# Reshaping a minibinder interface against Shinella orotidine 5'-phosphate decarboxylase

Target sequence: MLLQVALDKPEHLAILPALTGLADIIEVGTPLLKRFGVAAITTVREICPDVPVLADTKTVDGGALEANMVFGAGASFMTVLSCASRATHETVGKCAVAFGASVIVDTITESGKPILLPQDFTLPEGFAYVAVHSPTDARLAGDNSTGHIDAVAAMHARGFRVSLAGGIGPATLDSVIAVKPEILVVGSAITESETPGKVASWIKERLPEQGLGWPWDKK

Starting binder: MKYYEKLLEIYDKFRNGGNYDRDDVLAALLALATIVNKEMPNSPNFPEFQKLLKELFKFVEKNDDPKEVQEVFFAFLLKLFEDYRKENQ

Co-folded model of the target and the binder:
């Protein structure tokens, strides 16, 4: 099980050395991309050259332009919304293959609703994971729906590898590990901690090994 | 060390008074993050610099006043210059 650490605020860039040897993936979150553009990707790459970077673009259209920007800056992953067209999915996947990178299809939707992923959906070339979420704004508004956790088993039953995000920290860790996502995404529990490295280490030590081989240095 | 020249470039950018924009500020923040986290991890003051860097990011996010931003940048840069001098005596 891989640990992905999500950086959303500019000040989260200051914690990067504490994540060395602990984070399997560093995410440049959507707000961080909006603040700094692809320079956030190159900065993370310069500080942590041995850790793959995910660009959380949440791409819905213009896929070739966005893919060329983030993969060209050295991202190993980007996200494309499941609601984007098949043409967008295939275009981003082709770009990913050309760069030796990969794509995650992001199924973020209204909290408490089923994932909108058609029954005949197949991963295009260049895609590796389906991402399921507890949306941040819904949680901040007091919605504690756990349907995204149940979605992990449903996506596994369809033959997909799963990235699980939303509200993950020490208090919820056991329940999210039990559903065995391939990637566990942690944000504020690490990035807003007084001791980010200790929290990241504590989480990492508790993750089961899955033997998942992903080529981290393909760029 | 080679980061001294980069610190001088950042200093020169901001000493020209009002000839920098918000993009210049954001680029300088990323450059300072790289210098502190990549080039200075063995400094005795590294924990202080990480704390100050985090505070600098938060300050710039909340404040648009060019004079206040310039003052905070110069205060931080002077601390980094002083650390460079001590470590390279």

The target is a Shinella protein of the orotidine 5'-phosphate decarboxylase / HUMPS family, possibly one domain of it. The 89-residue binder lays helices 2 and 3 across a helical patch. Helix 2 meets target R35, F36, A39, T43 and I47, while helix 3 covers target P10, E11, L13, A14 and P17. All structures and binding outcomes here are computed predictions, not measurements.

## 1. L30->M and Q50->F

This candidate is expected to be a stronger binder than the start. On helix 2, M30 keeps leucine's contacts with target F36 and T43 and trades A39 for L13. On helix 3, F50 gives up a hydrogen bond to the backbone of target A14 and rests against A14 and P17.

Elsewhere, binder D23 gains a salt bridge to target R35 and binder T34 reaches target E46 and I47, while binder L26 and N37 lose touch with target R35 and P17, respectively. Better nonpolar coverage may explain the gain, though neither replacement is tested alone. Both enter the working design.

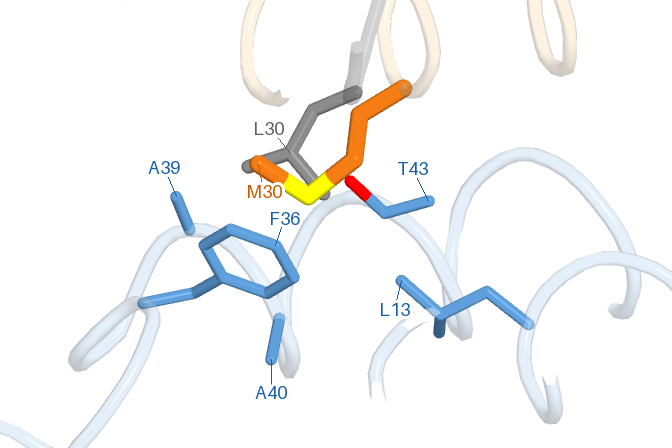
L30->M near target L13, F36 and T43, with the old side chain gray, the new one orange and target residues blue. Throughout, dashed lines are the polar contacts of just the one model drawn; the discussion ignores those that don't recur across predictions.

## 2. T34->N, K38->Y and K58->N

A far weaker binder is expected, with no reliable placement on the target. In the working design, T34 touches target T43, E46 and I47, while binder K38 and K58 lie against target E46 and E11, respectively. Removing two positive charges beside glutamates could hurt, as could a polar amide beside isoleucine. Nothing is kept.

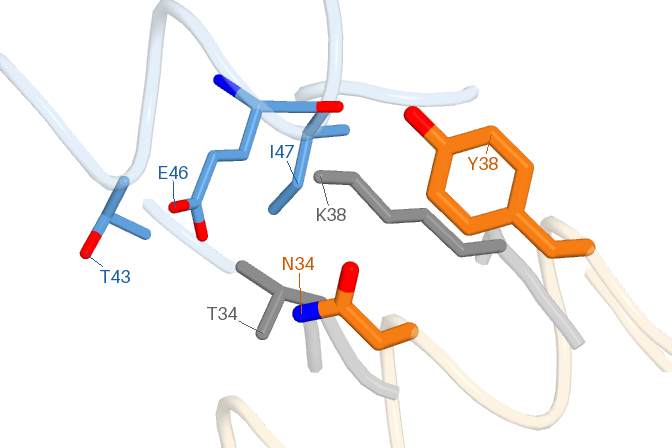
T34->N and K38->Y laid onto the earlier pose, beside target T43, E46 and I47.

## 3. L53->M, F57->I and K58->R

These helix 3 replacements are expected to weaken binding greatly and are dropped. Binder L53 normally sits on target A14, F57 spans target P10, E11 and L13, and K58 meets target E11. Isoleucine may be unable to cover what the ring covers, but the complex is too uncertain to show this.

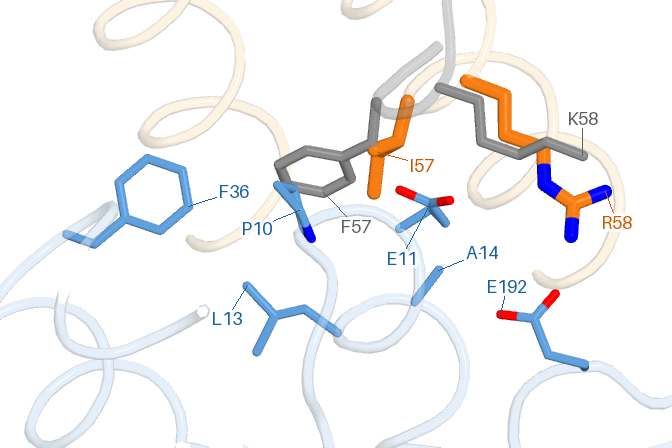
F57->I and K58->R with target P10, E11, L13 and A14.

## 4. T34->Q and N37->D

The prediction is a much weaker binder with no settled pose, so the working design stands. Its N37 hydrogen-bonds to the backbone of target I47. If the amide is the donor, aspartate cannot take over, and it also brings negative charge toward target E46. Glutamine may be too long or polar for the spot binder T34 occupies.

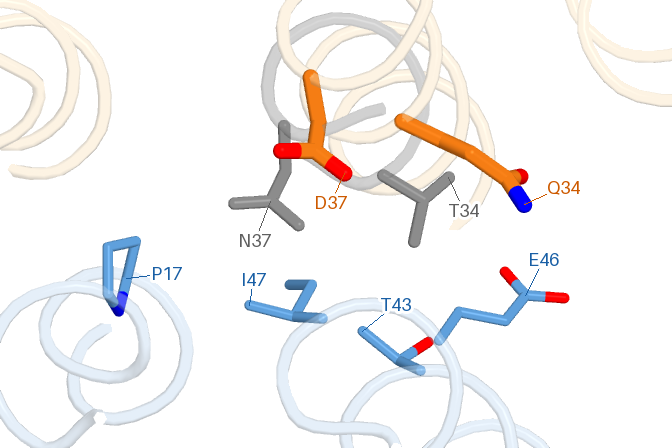
T34->Q and N37->D overlaid on the earlier pose, with target P17, T43, E46 and I47.

## 5. K54->H and E61->D

This pair is expected to make a stronger binder. On helix 3, K54 touches only target A14, whereas H54 touches E11 as well. Binder D61 preserves the salt bridge to target R35 and rests on target P10, despite sitting near the like charge of target E11. The more compact side chains may simply fit more closely. Both are carried forward.

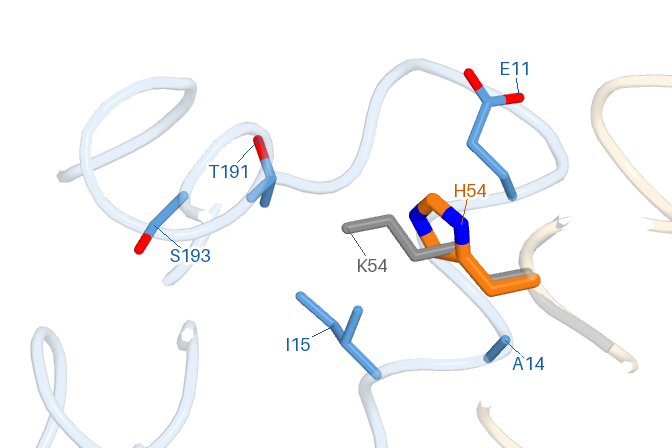
K54->H beside target E11, A14 and I15.

## 6. L26->F, A33->M and K58->L

Predicted binding falls sharply, and the candidate is set aside without a dependable complex. Beforehand, binder L26 leans on target F36 and binder A33 just grazes target I47, so enlarging both could crowd helix 2. Leucine at binder position 58 also removes a positive charge next to target E11.

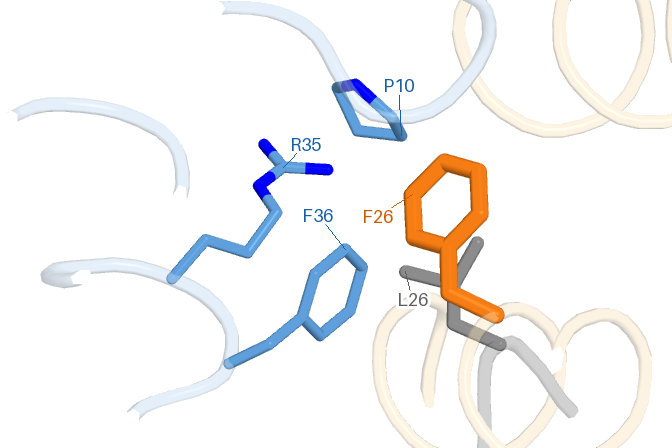
L26->F with target P10, R35 and F36.

## 7. F50->Y and L53->F

The candidate is expected to be a far weaker binder and is not kept. Binder F50 and L53 share target A14, with F50 also covering target P17. An added hydroxyl and a second ring might overfill this nonpolar spot, although no trustworthy pose is available to check.

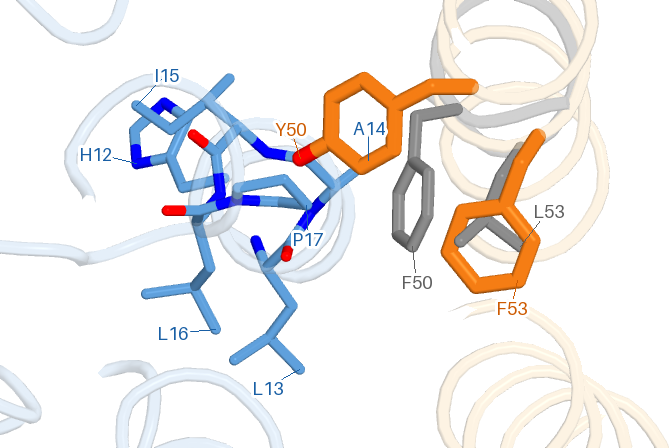
F50->Y and L53->F placed on the earlier pose, around target L13, A14 and P17.

## 8. F46->H, L53->K and K58->L

Here too a much weaker binder is expected, and its position is unresolved. The replacements put more polar groups where binder F46 meets target P17 and binder L53 meets target A14, and a nonpolar one beside target E11. Each is a plausible mismatch, and none is adopted.

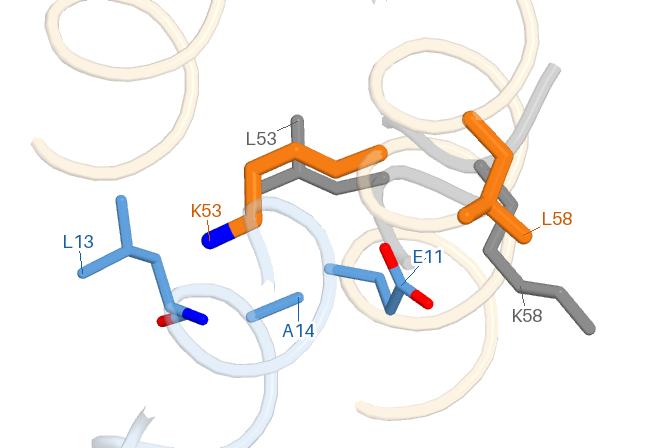
L53->K and K58->L superimposed on the earlier pose, near target E11, L13 and A14.

## 9. N37->K, F46->Y and H54->F

Together these are expected to give a far weaker binder, leaving the working design unchanged. Lysine may fail to reproduce the hydrogen bond from binder N37 to target I47, and phenylalanine lacks the polar atoms that binder H54 offers target E11. Without a credible pose, the effect of tyrosine over target P17 cannot be separated out.

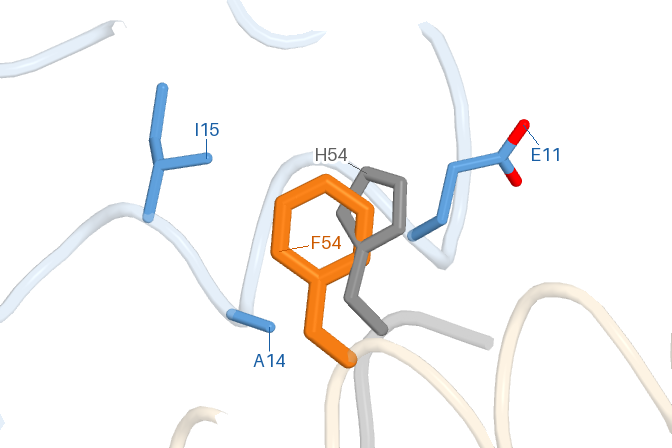
H54->F next to target E11, A14 and I15.

## 10. F46->A and F57->L

This candidate is expected to be a weaker binder. Binder A46 no longer reaches target P17, and binder L57 keeps target P10 and E11 but loses L13. On helix 2, M30 picks up target A39 while T34 loses target I47. The two rings seem to supply reach that smaller side chains lack, and both stay.

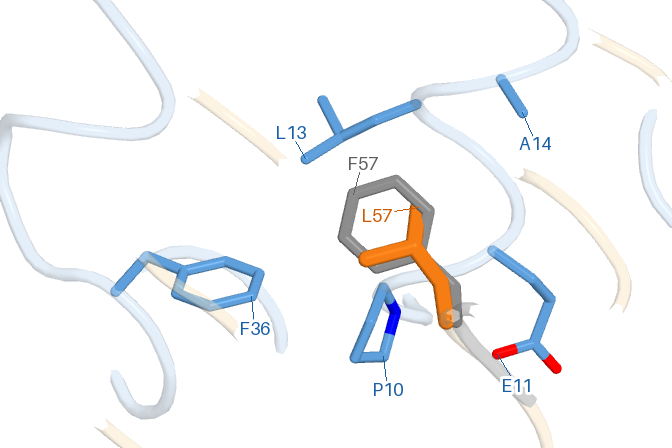
F57->L among target P10, E11, L13, A14 and F36.

## 11. D23->N and A33->E

Expected binding is much weaker, with no convincing docked arrangement, and the pair is discarded. Asparagine cannot supply the charge in the salt bridge between binder D23 and target R35. Glutamate at binder position 33 introduces bulk and charge beside nonpolar target I47. Either could be responsible.

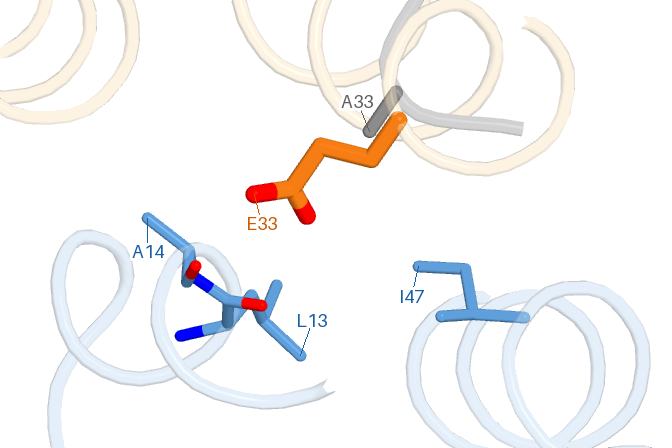
A33->E near target L13, A14 and I47.

## 12. L53->D and D61->N

A far weaker binder is again expected, so neither replacement survives. Aspartate puts a charge where binder L53 covers target A14, and asparagine neutralizes binder D61, a partner of target R35. Both explanations rest on the old contacts, since the new complex is uncertain.

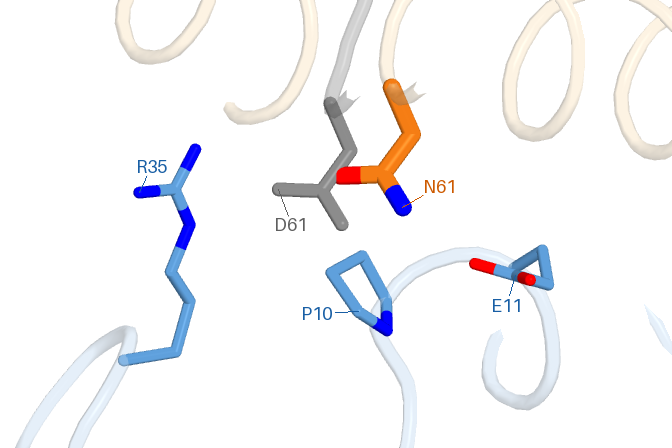
D61->N with target P10, E11 and R35.

## 13. T34->V, N37->H and F46->Y

This combination is expected to be a stronger binder and becomes the working design. Each new residue keeps its predecessor's partners: V34 lies against target T43, E46 and I47, H37 touches target I47 and hydrogen-bonds to its backbone, and Y46 covers target P17.

The visible gain is at unchanged binder K38, which now contacts target E46 and forms a salt bridge with it. Valine has threonine's shape without the hydroxyl and may help seat helix 2, but the credit belongs to the three replacements jointly.

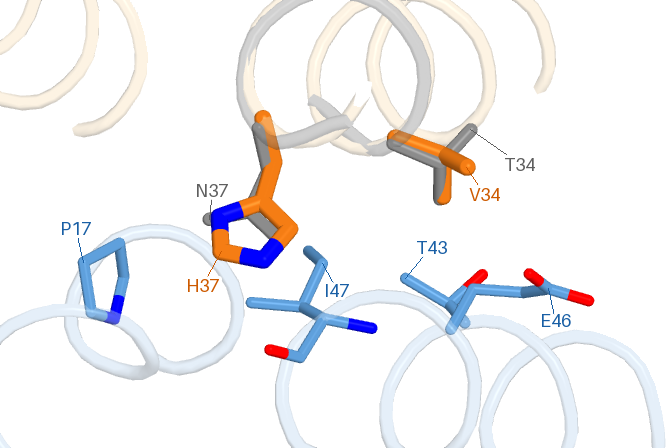
T34->V and N37->H beside target P17, T43, E46 and I47.

## 14. A27->L, A33->I and I35->L

These helix 2 replacements are expected to yield a weaker binder and are left behind. Binder I33 reaches target L13, A14 and I47, well beyond alanine's light touch on I47. Binder L27 now brushes target F36, L35 stays off the interface, and M30 gains target A39. However, binder L53 loses target A14 and binder F57 loses target L13, suggesting that the added bulk displaces helix 3.

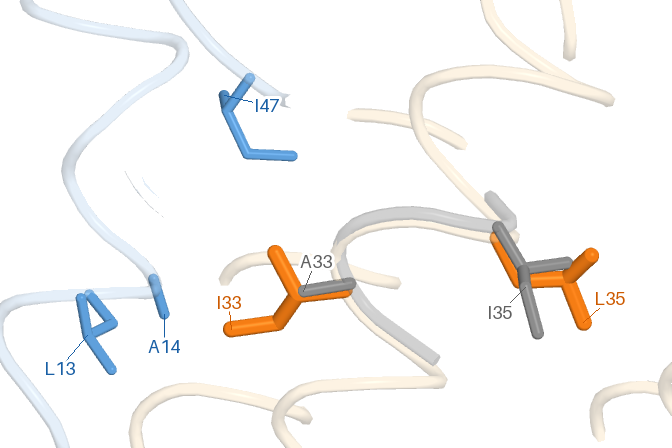
A33->I and I35->L with target L13, A14 and I47.

## 15. L53->A and D65->S

The expected result is a much weaker binder that finds no clear pose, and it is not retained. Binder D65 is a loop residue without a consistent target contact, so trimming L53 away from target A14 is the likelier cause. An effect on the loop remains possible.

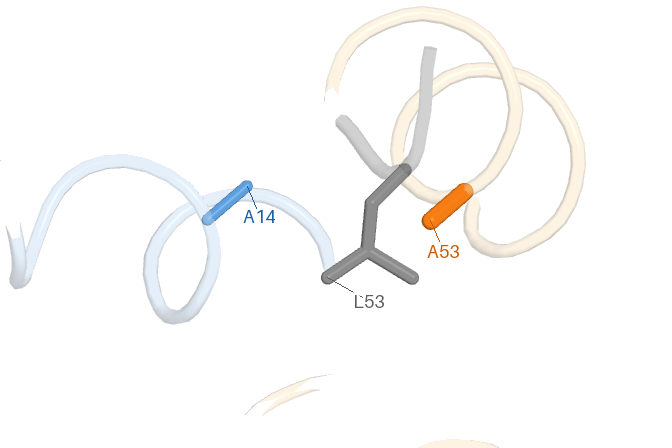
L53->A beside target A14.

## 16. Y4->E and F74->L

Predicted binding is about the same. These binder positions, on helices 1 and 4, make no lasting contact with the target before or after, which probably explains the indifference. The working design keeps Y4 and F74.

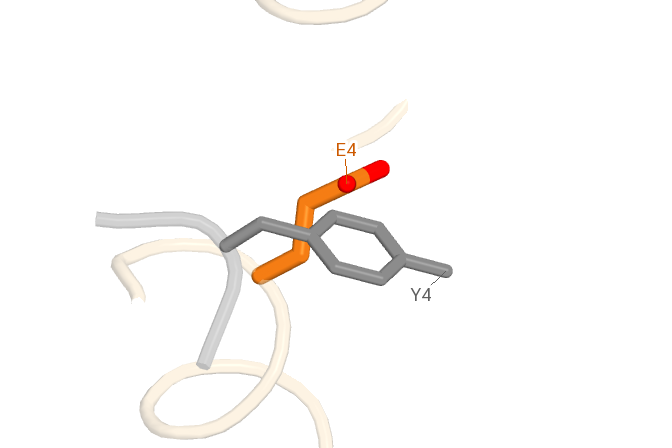
Y4->E, with no target residue close enough to draw.

## 17. D21->T and F73->L

This candidate is expected to bind about as well as the working design. Binder position 21, in a loop, and position 73, on helix 4, lack regular target contacts with either side chain. Neither replacement is carried forward.

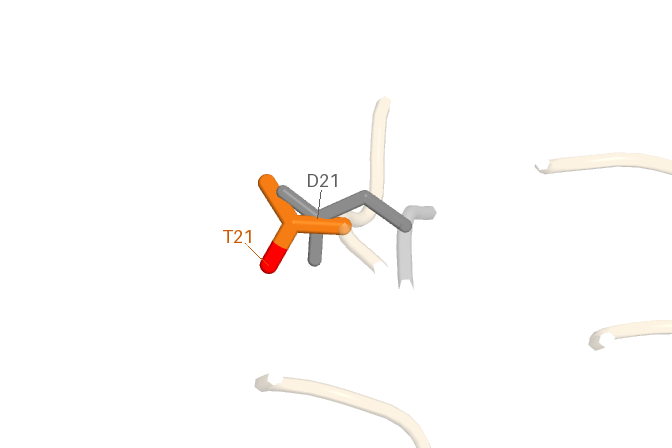
D21->T, with no target residue within drawing range.

## The resulting design

The best design overall is candidate 13, which is expected to be a far stronger binder than the start and has a confidently predicted interface. It carries L30->M, T34->V, N37->H, F46->Y, Q50->F, K54->H and E61->D.

Final sequence: MKYYEKLLEIYDKFRNGGNYDRDDVLAALMALAVIVHKEMPNSPNYPEFFKLLHELFKFVDKNDDPKEVQEVFFAFLLKLFEDYRKENQ

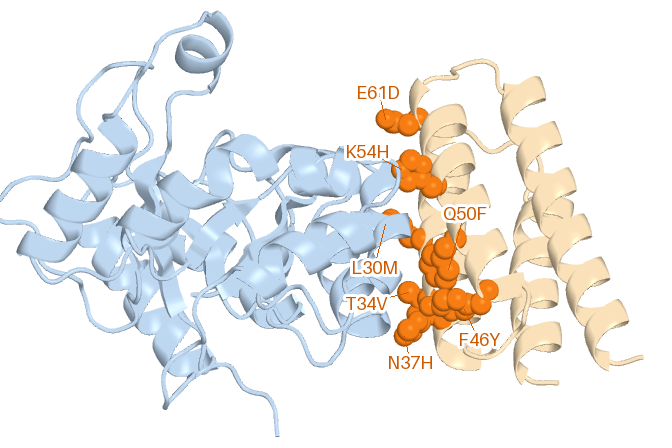
The whole final complex, with the target pale blue, the binder pale orange and side chains that differ from the start as orange spheres.

## What this target wants from a binder

The predictions favor a closely fitted, largely nonpolar face across two helices. On binder helix 3, that means aromatic rings at 46 and 50 over target P17, leucine at 53 on target A14, histidine at 54 beside target E11 and A14, and phenylalanine at 57 across target P10, E11 and L13. On helix 2, they favor L26 and M30 against target F36, a small residue at 33, compact valine at 34, and a neutral hydrogen-bonding side chain at 37 for the backbone of target I47.

Around this face, the favored charges complement the target: binder D23 and D61 for target R35, binder K38 for target E46, and binder K58 beside target E11.

The predictions disfavor candidates that remove those charges, enlarge binder A33, swap the rings at 46 and 57 for smaller side chains, or replace L53. Because replacements always come in groups, these preferences are inferences from combinations. L53 gives the most repeated warning, as every candidate that alters it is expected to bind far more weakly.